Side-chain changes in a nanobody against a mycobacterial alpha/beta hydrolase

The target is an alpha/beta hydrolase from Mycobacteriales, possibly just one domain of the protein.

Target sequence: MYLAEFVAPGPLTDDIADELSWKTAEFTSRIVLIVHGRRVGAQCLSLCWKELKIRRGTAVAVTTDRGFHPPDLEDRRALKEFTELFQTLTARR

The binder is a nanobody (VHH) of 114 residues, with this starting sequence: QVQLVESGGGLVQAGGSLRLSCAASGSTDSFYFQGWYRQAPGKQRELVAAIEGDEPPMYADSVKGRFTLSRDNAKNTVYLQMNSLKPEDTAVYYCNVGSYGPYWGQGTQVTVSS

Residues are numbered sequentially along each chain, not by an antibody numbering scheme. All structures are models, and every effect described is computed from a predicted interface rather than measured.

The site on the target includes a helical stretch bearing Trp22, Thr24 and Ala25, the loop from Phe27 to Ser29, and the strand residues Arg30 and Gly41. Another helix presents Gln43, Cys44, Leu47 and Cys48, and a further loop supplies Arg66 and Phe68.

At the start, the binder's CDR1 places Tyr32 against target Arg30 and Arg66, with a hydrogen bond to the latter, and Phe33 against target Gln43 and Cys44. In CDR2, Glu52 touches target Gly41, and Met58 lies across target Cys44, Leu47 and Cys48. In CDR3, Tyr100 meets target Phe68. The binder's Asn96 and framework Tyr37 hydrogen-bond to target Gln43, while its Tyr37, Arg45 and Trp104 gather around target Trp22. Each variant is compared with the working design, the best so far, which is initially the starting nanobody.

1. Adding Tyr32Phe + Tyr59Trp + Gly101Thr to the binder is predicted to weaken binding. Without its hydroxyl, residue 32 keeps target Arg30 but loses its hydrogen bond and packing with Arg66. The binder's Tyr37 and Asn96 also release target Gln43, while Trp59 in CDR2 and Thr101 in CDR3 only graze the surface. The lost polar contacts may matter, but no single substitution can be blamed.

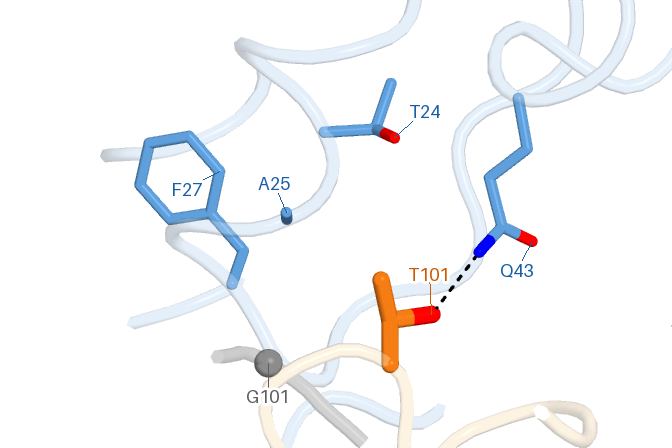
Gly101Thr near target Thr24, Ala25, Phe27 and Gln43, with the old side chain in gray, the new one in orange and target residues in blue. The close-ups each come from a single predicted structure, whose polar contacts are dashed; only those that persist from model to model count as bonds in the text.

2. Ser30Gly is evaluated for its effect on binding, and the prediction is neutral. Neither serine nor glycine makes a steady target contact at this CDR1 position, so the hydroxyl appears dispensable. The binder's Glu52 gains a hydrogen bond to the backbone of target Gly41, which recurs in many variants whatever their outcome.

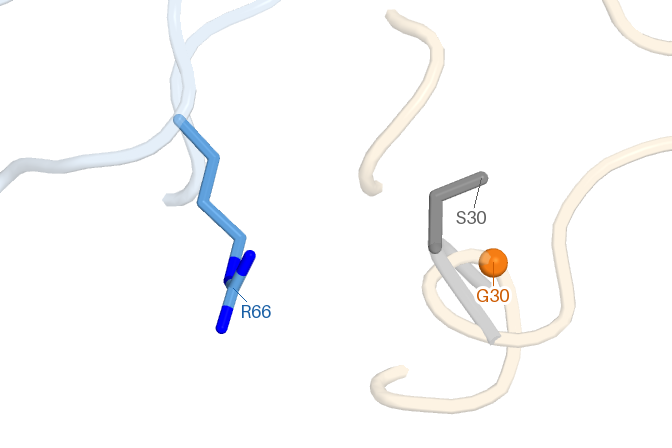
Ser30Gly beside target Arg66.

3. The complex bearing Tyr32Asp + Met58Val + Gly101Leu is predicted to be about as tight as with the working design. Asp32 gives up target Arg66 but forms a salt bridge with Arg30. The shorter Val58 keeps target Leu47 and loses Cys44 and Cys48, while Leu101 settles against target Ala25. Gains and losses may cancel.

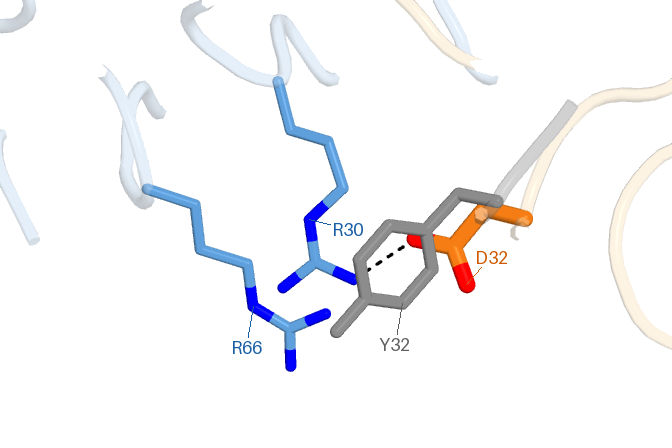
Tyr32Asp with target Arg30 and Arg66.

4. Glu52Asp should leave binding about the same in the model. Where glutamate rests against target Gly41, the shorter aspartate hydrogen-bonds to its backbone and touches Cys44. The binder's Tyr37 loses its bond to target Gln43, possibly offsetting that gain. The starting nanobody remains the working design.

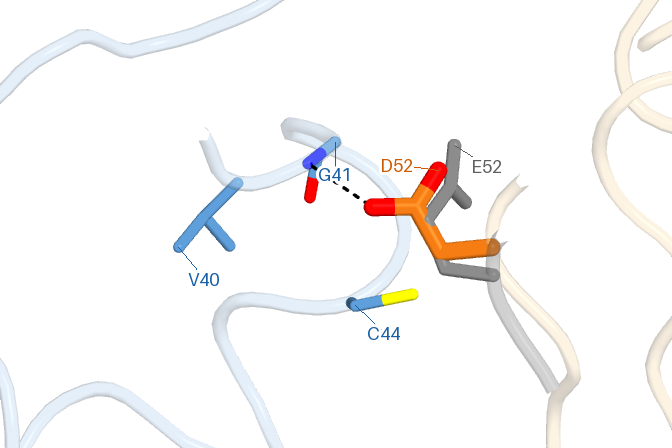
Glu52Asp with target Val40, Gly41 and Cys44.

5. For Phe33Trp + Tyr59Asn + Asn96Arg, the computed verdict is strongly unfavorable. Trp33 covers the same target residues as phenylalanine, and position 59 stays peripheral. Arg96 loses asparagine's hydrogen bond to target Gln43 and merely brushes Ala25, and the binder's Tyr37 lets go of Gln43 too. Crowding by the larger side chains is plausible, though their effects are not separated.

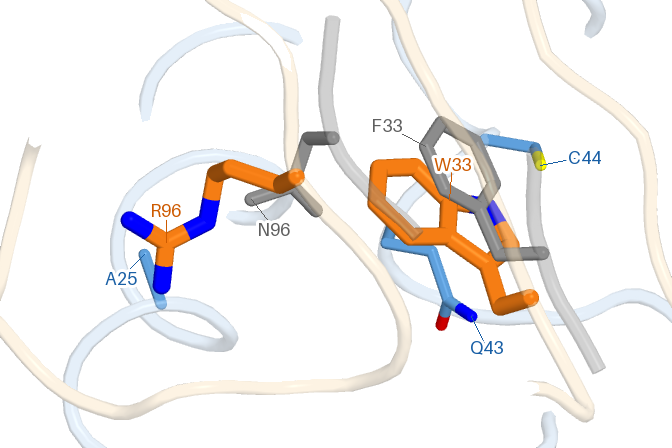
Phe33Trp and Asn96Arg near target Ala25, Gln43 and Cys44.

6. With Tyr59Leu, the modelled complex is likely no different in strength from that of the working design. Either side chain only skims target Leu47, suggesting that this CDR2 position has little need of an aromatic ring.

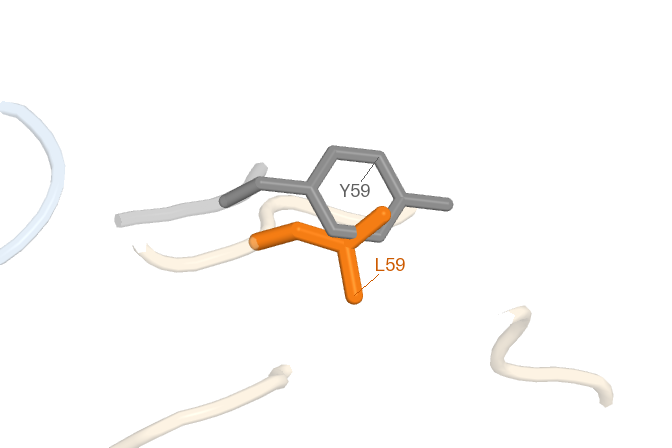
Tyr59Leu, with no target residue close enough to be drawn.

7. Introducing Phe33Ile is expected to make binding weaker. Isoleucine retains target Gln43 and Cys44 and adds Gly41, while the binder's Glu52 reaches target Val40. These contacts do not explain the decline. Perhaps a flat ring fits against this helix better than a branched chain does.

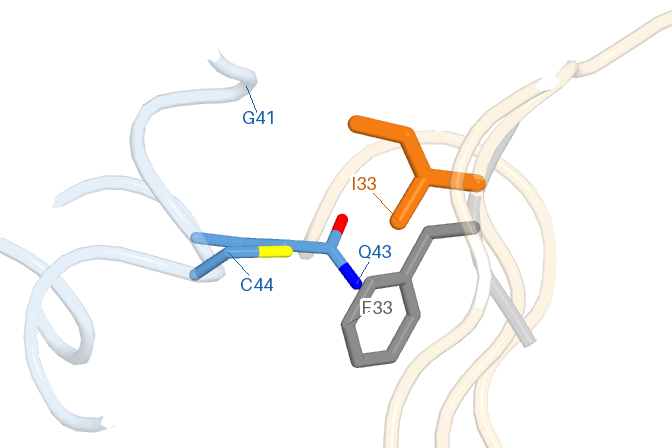
Phe33Ile against target Gly41, Gln43 and Cys44.

8. Tyr32Glu + Phe33Tyr + Pro102His is predicted to be unfavorable for binding. Glu32 trades target Arg66 for a salt bridge with Arg30, Tyr33 keeps phenylalanine's partners, and His102 in CDR3 remains at the fringe. The salt bridge does not make this combination competitive, and the source of the loss is unresolved.

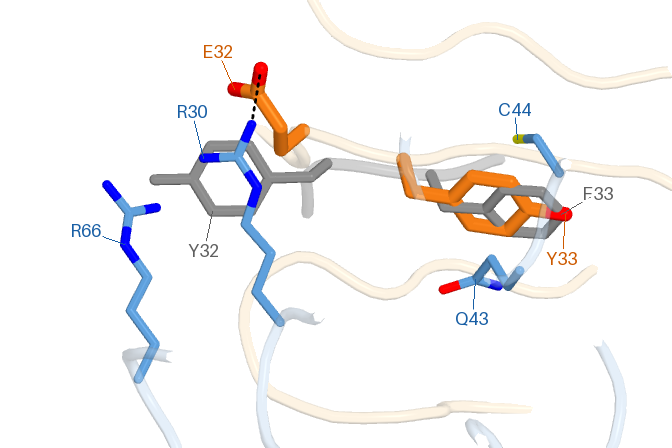
Tyr32Glu and Phe33Tyr with target Arg30, Gln43, Cys44 and Arg66.

9. The complex with Gly98Arg is predicted to be tighter than with the working design. Glycine in this CDR3 position hardly reaches target Gln43, whereas arginine lies against it and hydrogen-bonds to Thr24. The binder's Tyr100 now contacts target Arg66, and its Gly101 forms a backbone-to-backbone hydrogen bond with target Thr28. Although Tyr37 and Asn96 lose their bonds to target Gln43, the long polar side chain seems to fill unused space profitably. This variant becomes the working design.

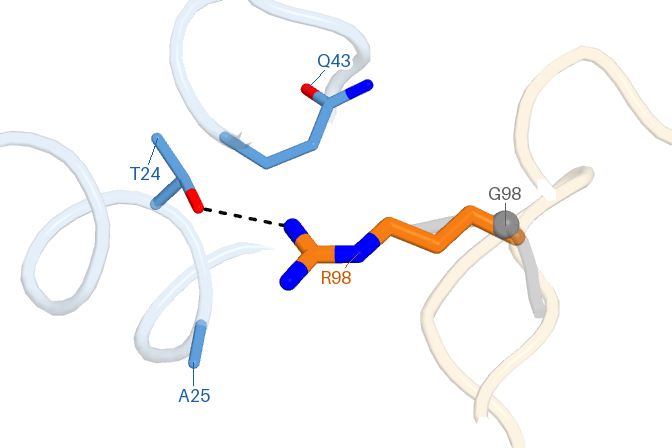
Gly98Arg with target Thr24, Ala25 and Gln43.

10. Adding Tyr32Arg is expected to weaken binding greatly. Tyrosine lies against target Arg30 and Arg66, while arginine brings a positive charge close to Arg30 and contacts Phe68 instead. Repulsion is a likely cause. CDR3 suffers as well, with Tyr100 leaving target Arg66 and Gly101 losing its bond to target Thr28.

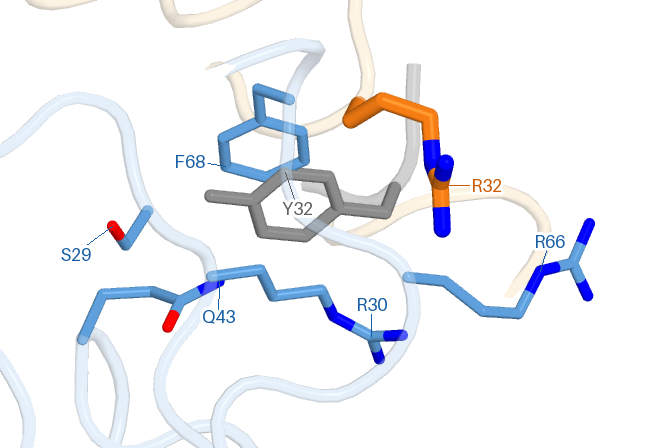
Tyr32Arg among target Arg30, Arg66 and Phe68.

11. For Tyr32Trp, the predicted effect on binding is unfavorable. The larger ring retains target Arg30 and Arg66 and adds Gln43, but the backbone bond between binder Gly101 and target Thr28 disappears. The extra bulk may disturb the seating of CDR3, so touching more of the target need not help.

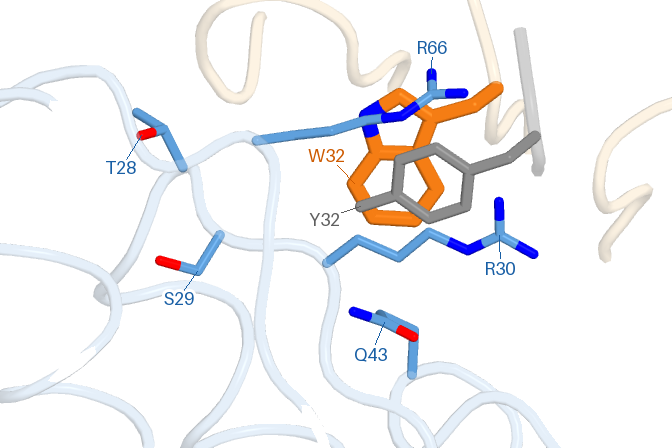
Tyr32Trp among target Arg30, Gln43 and Arg66.

12. The complex bearing Glu52Asp, now alongside Arg98, is computed to be tighter than with the working design. Both acids hydrogen-bond to the backbone of target Gly41 and touch Cys44, so the contacts offer no explanation. A shorter side chain may hold that arrangement at less cost in flexibility. The same substitution is neutral in variant 4, a reminder that background matters. Asp52 joins Arg98 in the working design.

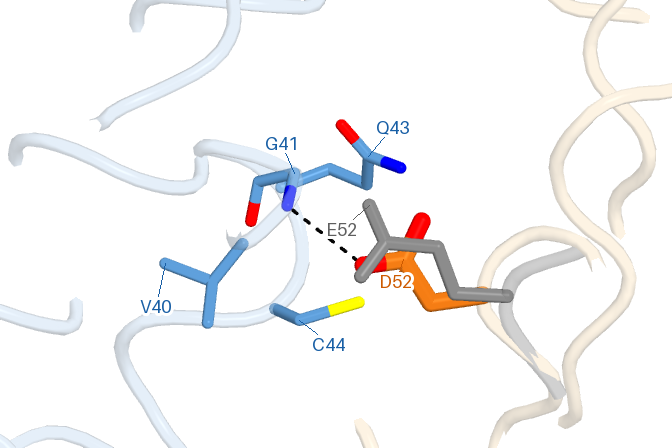
Glu52Asp with target Val40, Gly41, Gln43 and Cys44.

13. Adding Phe33Tyr + Arg98Phe + Tyr100Arg should make binding weaker, according to the prediction. Phe98 still lies against target Gln43 but cannot supply the hydrogen bond to Thr24. Arg100 contacts target Phe68 in place of Arg66, and Tyr33 keeps the same partners. The binder also loses its Gly101 bond to target Thr28 and its framework Asp61 salt bridge with target Lys50. Any of the substitutions could contribute.

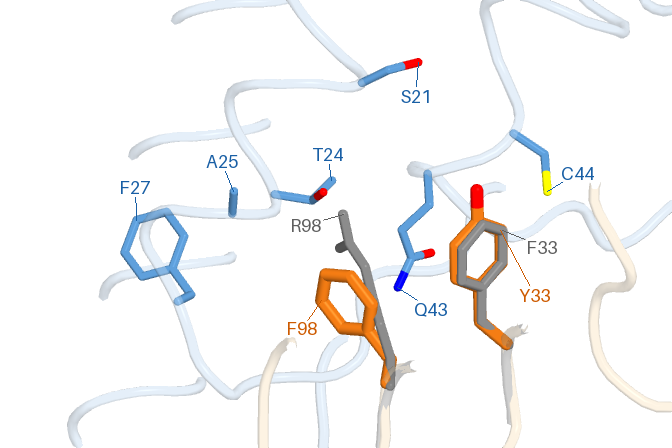
Arg98Phe and Phe33Tyr near target Thr24, Gln43 and Cys44.

14. Glu55Asp comes out neutral for predicted binding. Glutamate at this CDR2 position has no lasting target contact, and aspartate only grazes target Arg39. Shortening an acid at the rim probably changes too little to matter.

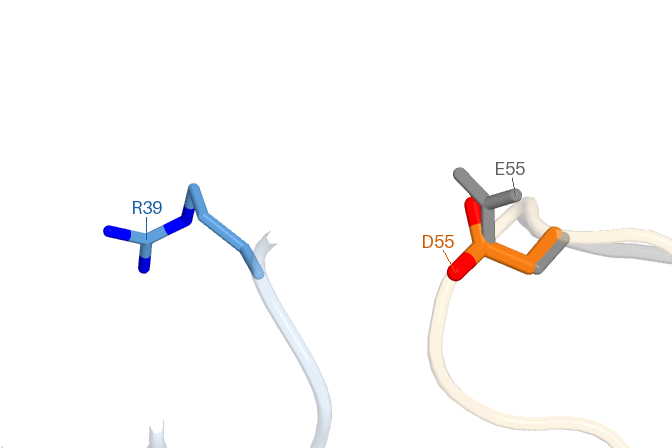
Glu55Asp near target Arg39.

15. With Tyr32Val, the complex is predicted to be about as tight as with the working design. Valine keeps target Arg30 but loses Arg66, as does the backbone of binder Ser30. The binder's Arg98 leaves target Gln43 and shifts its hydrogen bond to the Thr24 backbone, while Tyr37 and Asn96 regain Gln43. This rearrangement may compensate for the missing ring. Tyr32 stays.

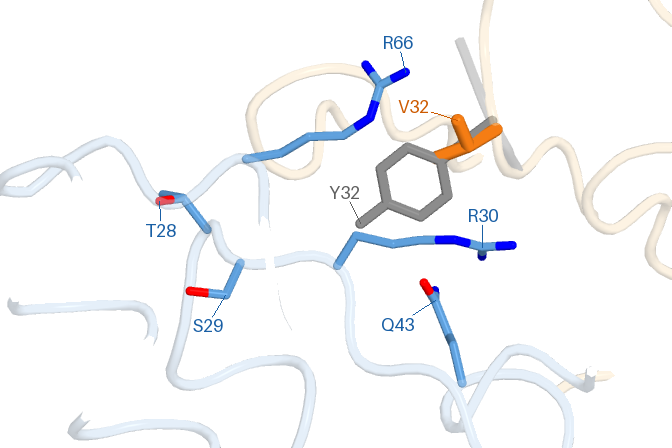
Tyr32Val near target Arg30, Gln43 and Arg66.

16. Introducing Tyr100Val is predicted to make binding far weaker. Tyrosine reaches target Arg66, whereas valine scarcely touches Thr28, and the neighboring Gly101 loses its backbone bond to that threonine. A short, branched side chain appears unable to span the distance to the target loop carrying Arg66 and Phe68.

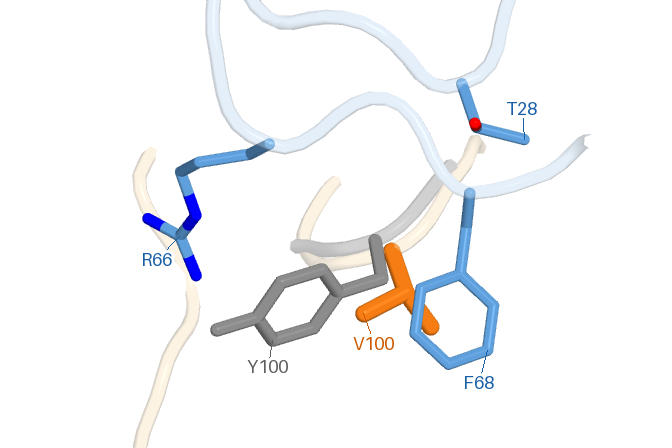
Tyr100Val near target Thr28, Arg66 and Phe68.

17. Asp52Met is computed to be unfavorable for binding. Methionine contacts target Arg30, Gly41 and Cys44 but lacks aspartate's hydrogen bond to the Gly41 backbone. The binder's Tyr32 gains bonds to the backbone of target Thr28 and Ser29, while Tyr100 and Gly101 lose their holds on target Arg66 and Thr28. A small acid seems to suit this polar spot better than a greasy chain.

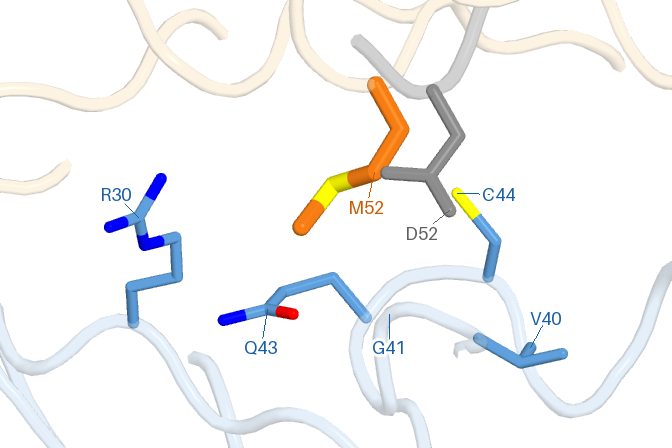
Asp52Met with target Arg30, Gly41 and Cys44.

18. The complex bearing Arg98Gln is expected to be about as tight as with the working design. Glutamine still lies against target Gln43 and hydrogen-bonds to it instead of Thr24. The binder's Tyr37 and Asn96 also bond to Gln43, while Gly101 releases target Thr28. Reach and hydrogen bonding may therefore count for more than charge here. Arg98 is retained.

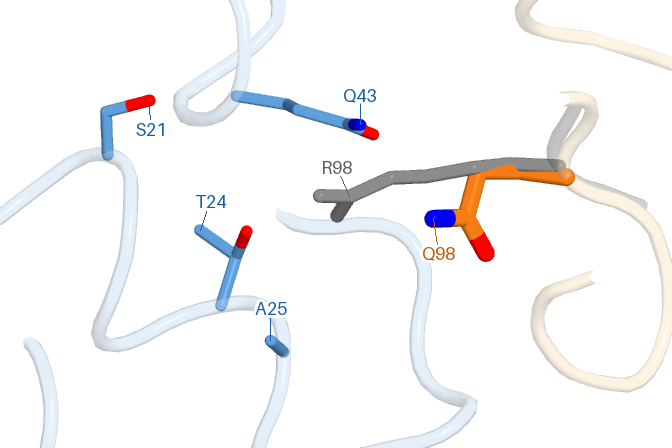
Arg98Gln with target Thr24, Ala25 and Gln43.

19. Adding Ser30Gly + Tyr100Arg + Pro102Asp is predicted to tighten binding. Gly30 preserves a backbone hydrogen bond to target Arg66, and Asp102 stays marginal. Arg100 moves from target Arg66 to Phe68, where a cation can interact well with an aromatic ring. The binder's Tyr32 gains bonds to the backbone of target Thr28 and Ser29, and Tyr37 regains target Gln43. Meanwhile, Arg98 exchanges its earlier contacts for bonds to the backbone of target Thr24 and Phe27, and Gly101 loses its Thr28 bond. Since Tyr100Arg also appears in the unfavorable variant 13, credit belongs to the combination, which is carried forward.

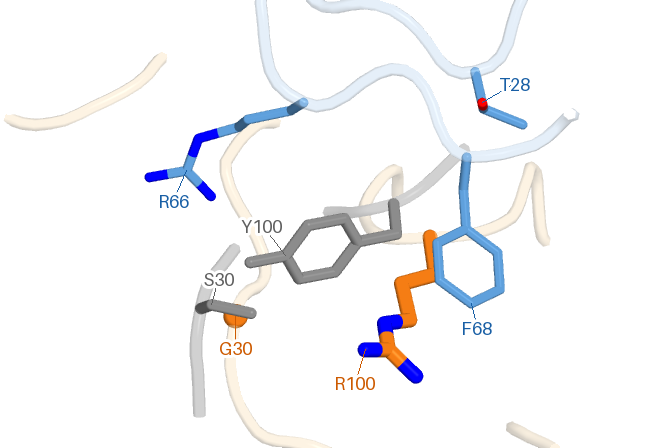
Tyr100Arg and Ser30Gly near target Thr28, Arg66 and Phe68.

The best design overall carries Ser30Gly + Glu52Asp + Gly98Arg + Tyr100Arg + Pro102Asp. It is predicted to bind far better than the starting nanobody, with a confidently modelled interface.

Final sequence: QVQLVESGGGLVQAGGSLRLSCAASGSTDGFYFQGWYRQAPGKQRELVAAIDGDEPPMYADSVKGRFTLSRDNAKNTVYLQMNSLKPEDTAVYYCNVRSRGDYWGQGTQVTVSS

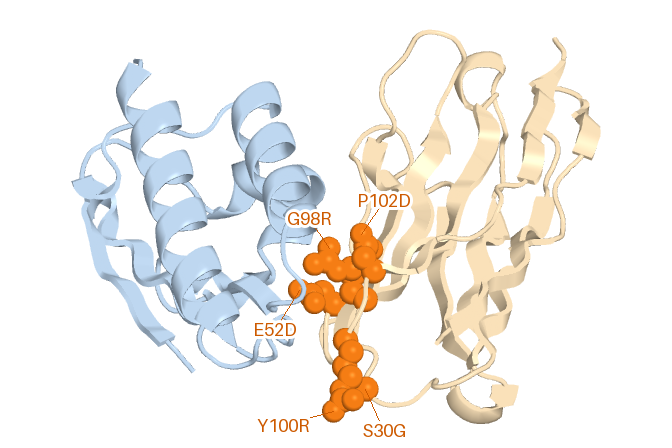
The whole final complex, with the target in pale blue, the binder in pale orange and the side chains that differ from the start as orange spheres.

For this target, the predictions favor a mix of packing and well-placed polar groups. Binder position 33 does best with phenylalanine against target Gln43 and Cys44. Position 52 prefers aspartate in the improved background, where it bonds to the target's Gly41 backbone and, in the final model, pairs with Arg30. Position 98 benefits from a long polar side chain near target Thr24 and Gln43, with arginine and glutamine comparable. Position 100 appears to need reach toward target Arg66 or Phe68, supplied by tyrosine or, in suitable company, arginine. Position 32 accommodates tyrosine or the smaller valine beside target Arg30.

The favored design also keeps binder Tyr37, Arg45 and Trp104 around target Trp22, Asn96 at target Gln43, and Met58 and Leu47 against the target's own Leu47. Its Asp61 and Lys64 form salt bridges with target Lys50 and Glu51. None of these is varied alone, so their individual worth is uncertain, whereas the single changes tried at binder positions 30, 55 and 59 make little difference. The predictions argue against a positive charge or tryptophan at binder position 32, isoleucine at 33, methionine at 52 and, strongly, valine at 100.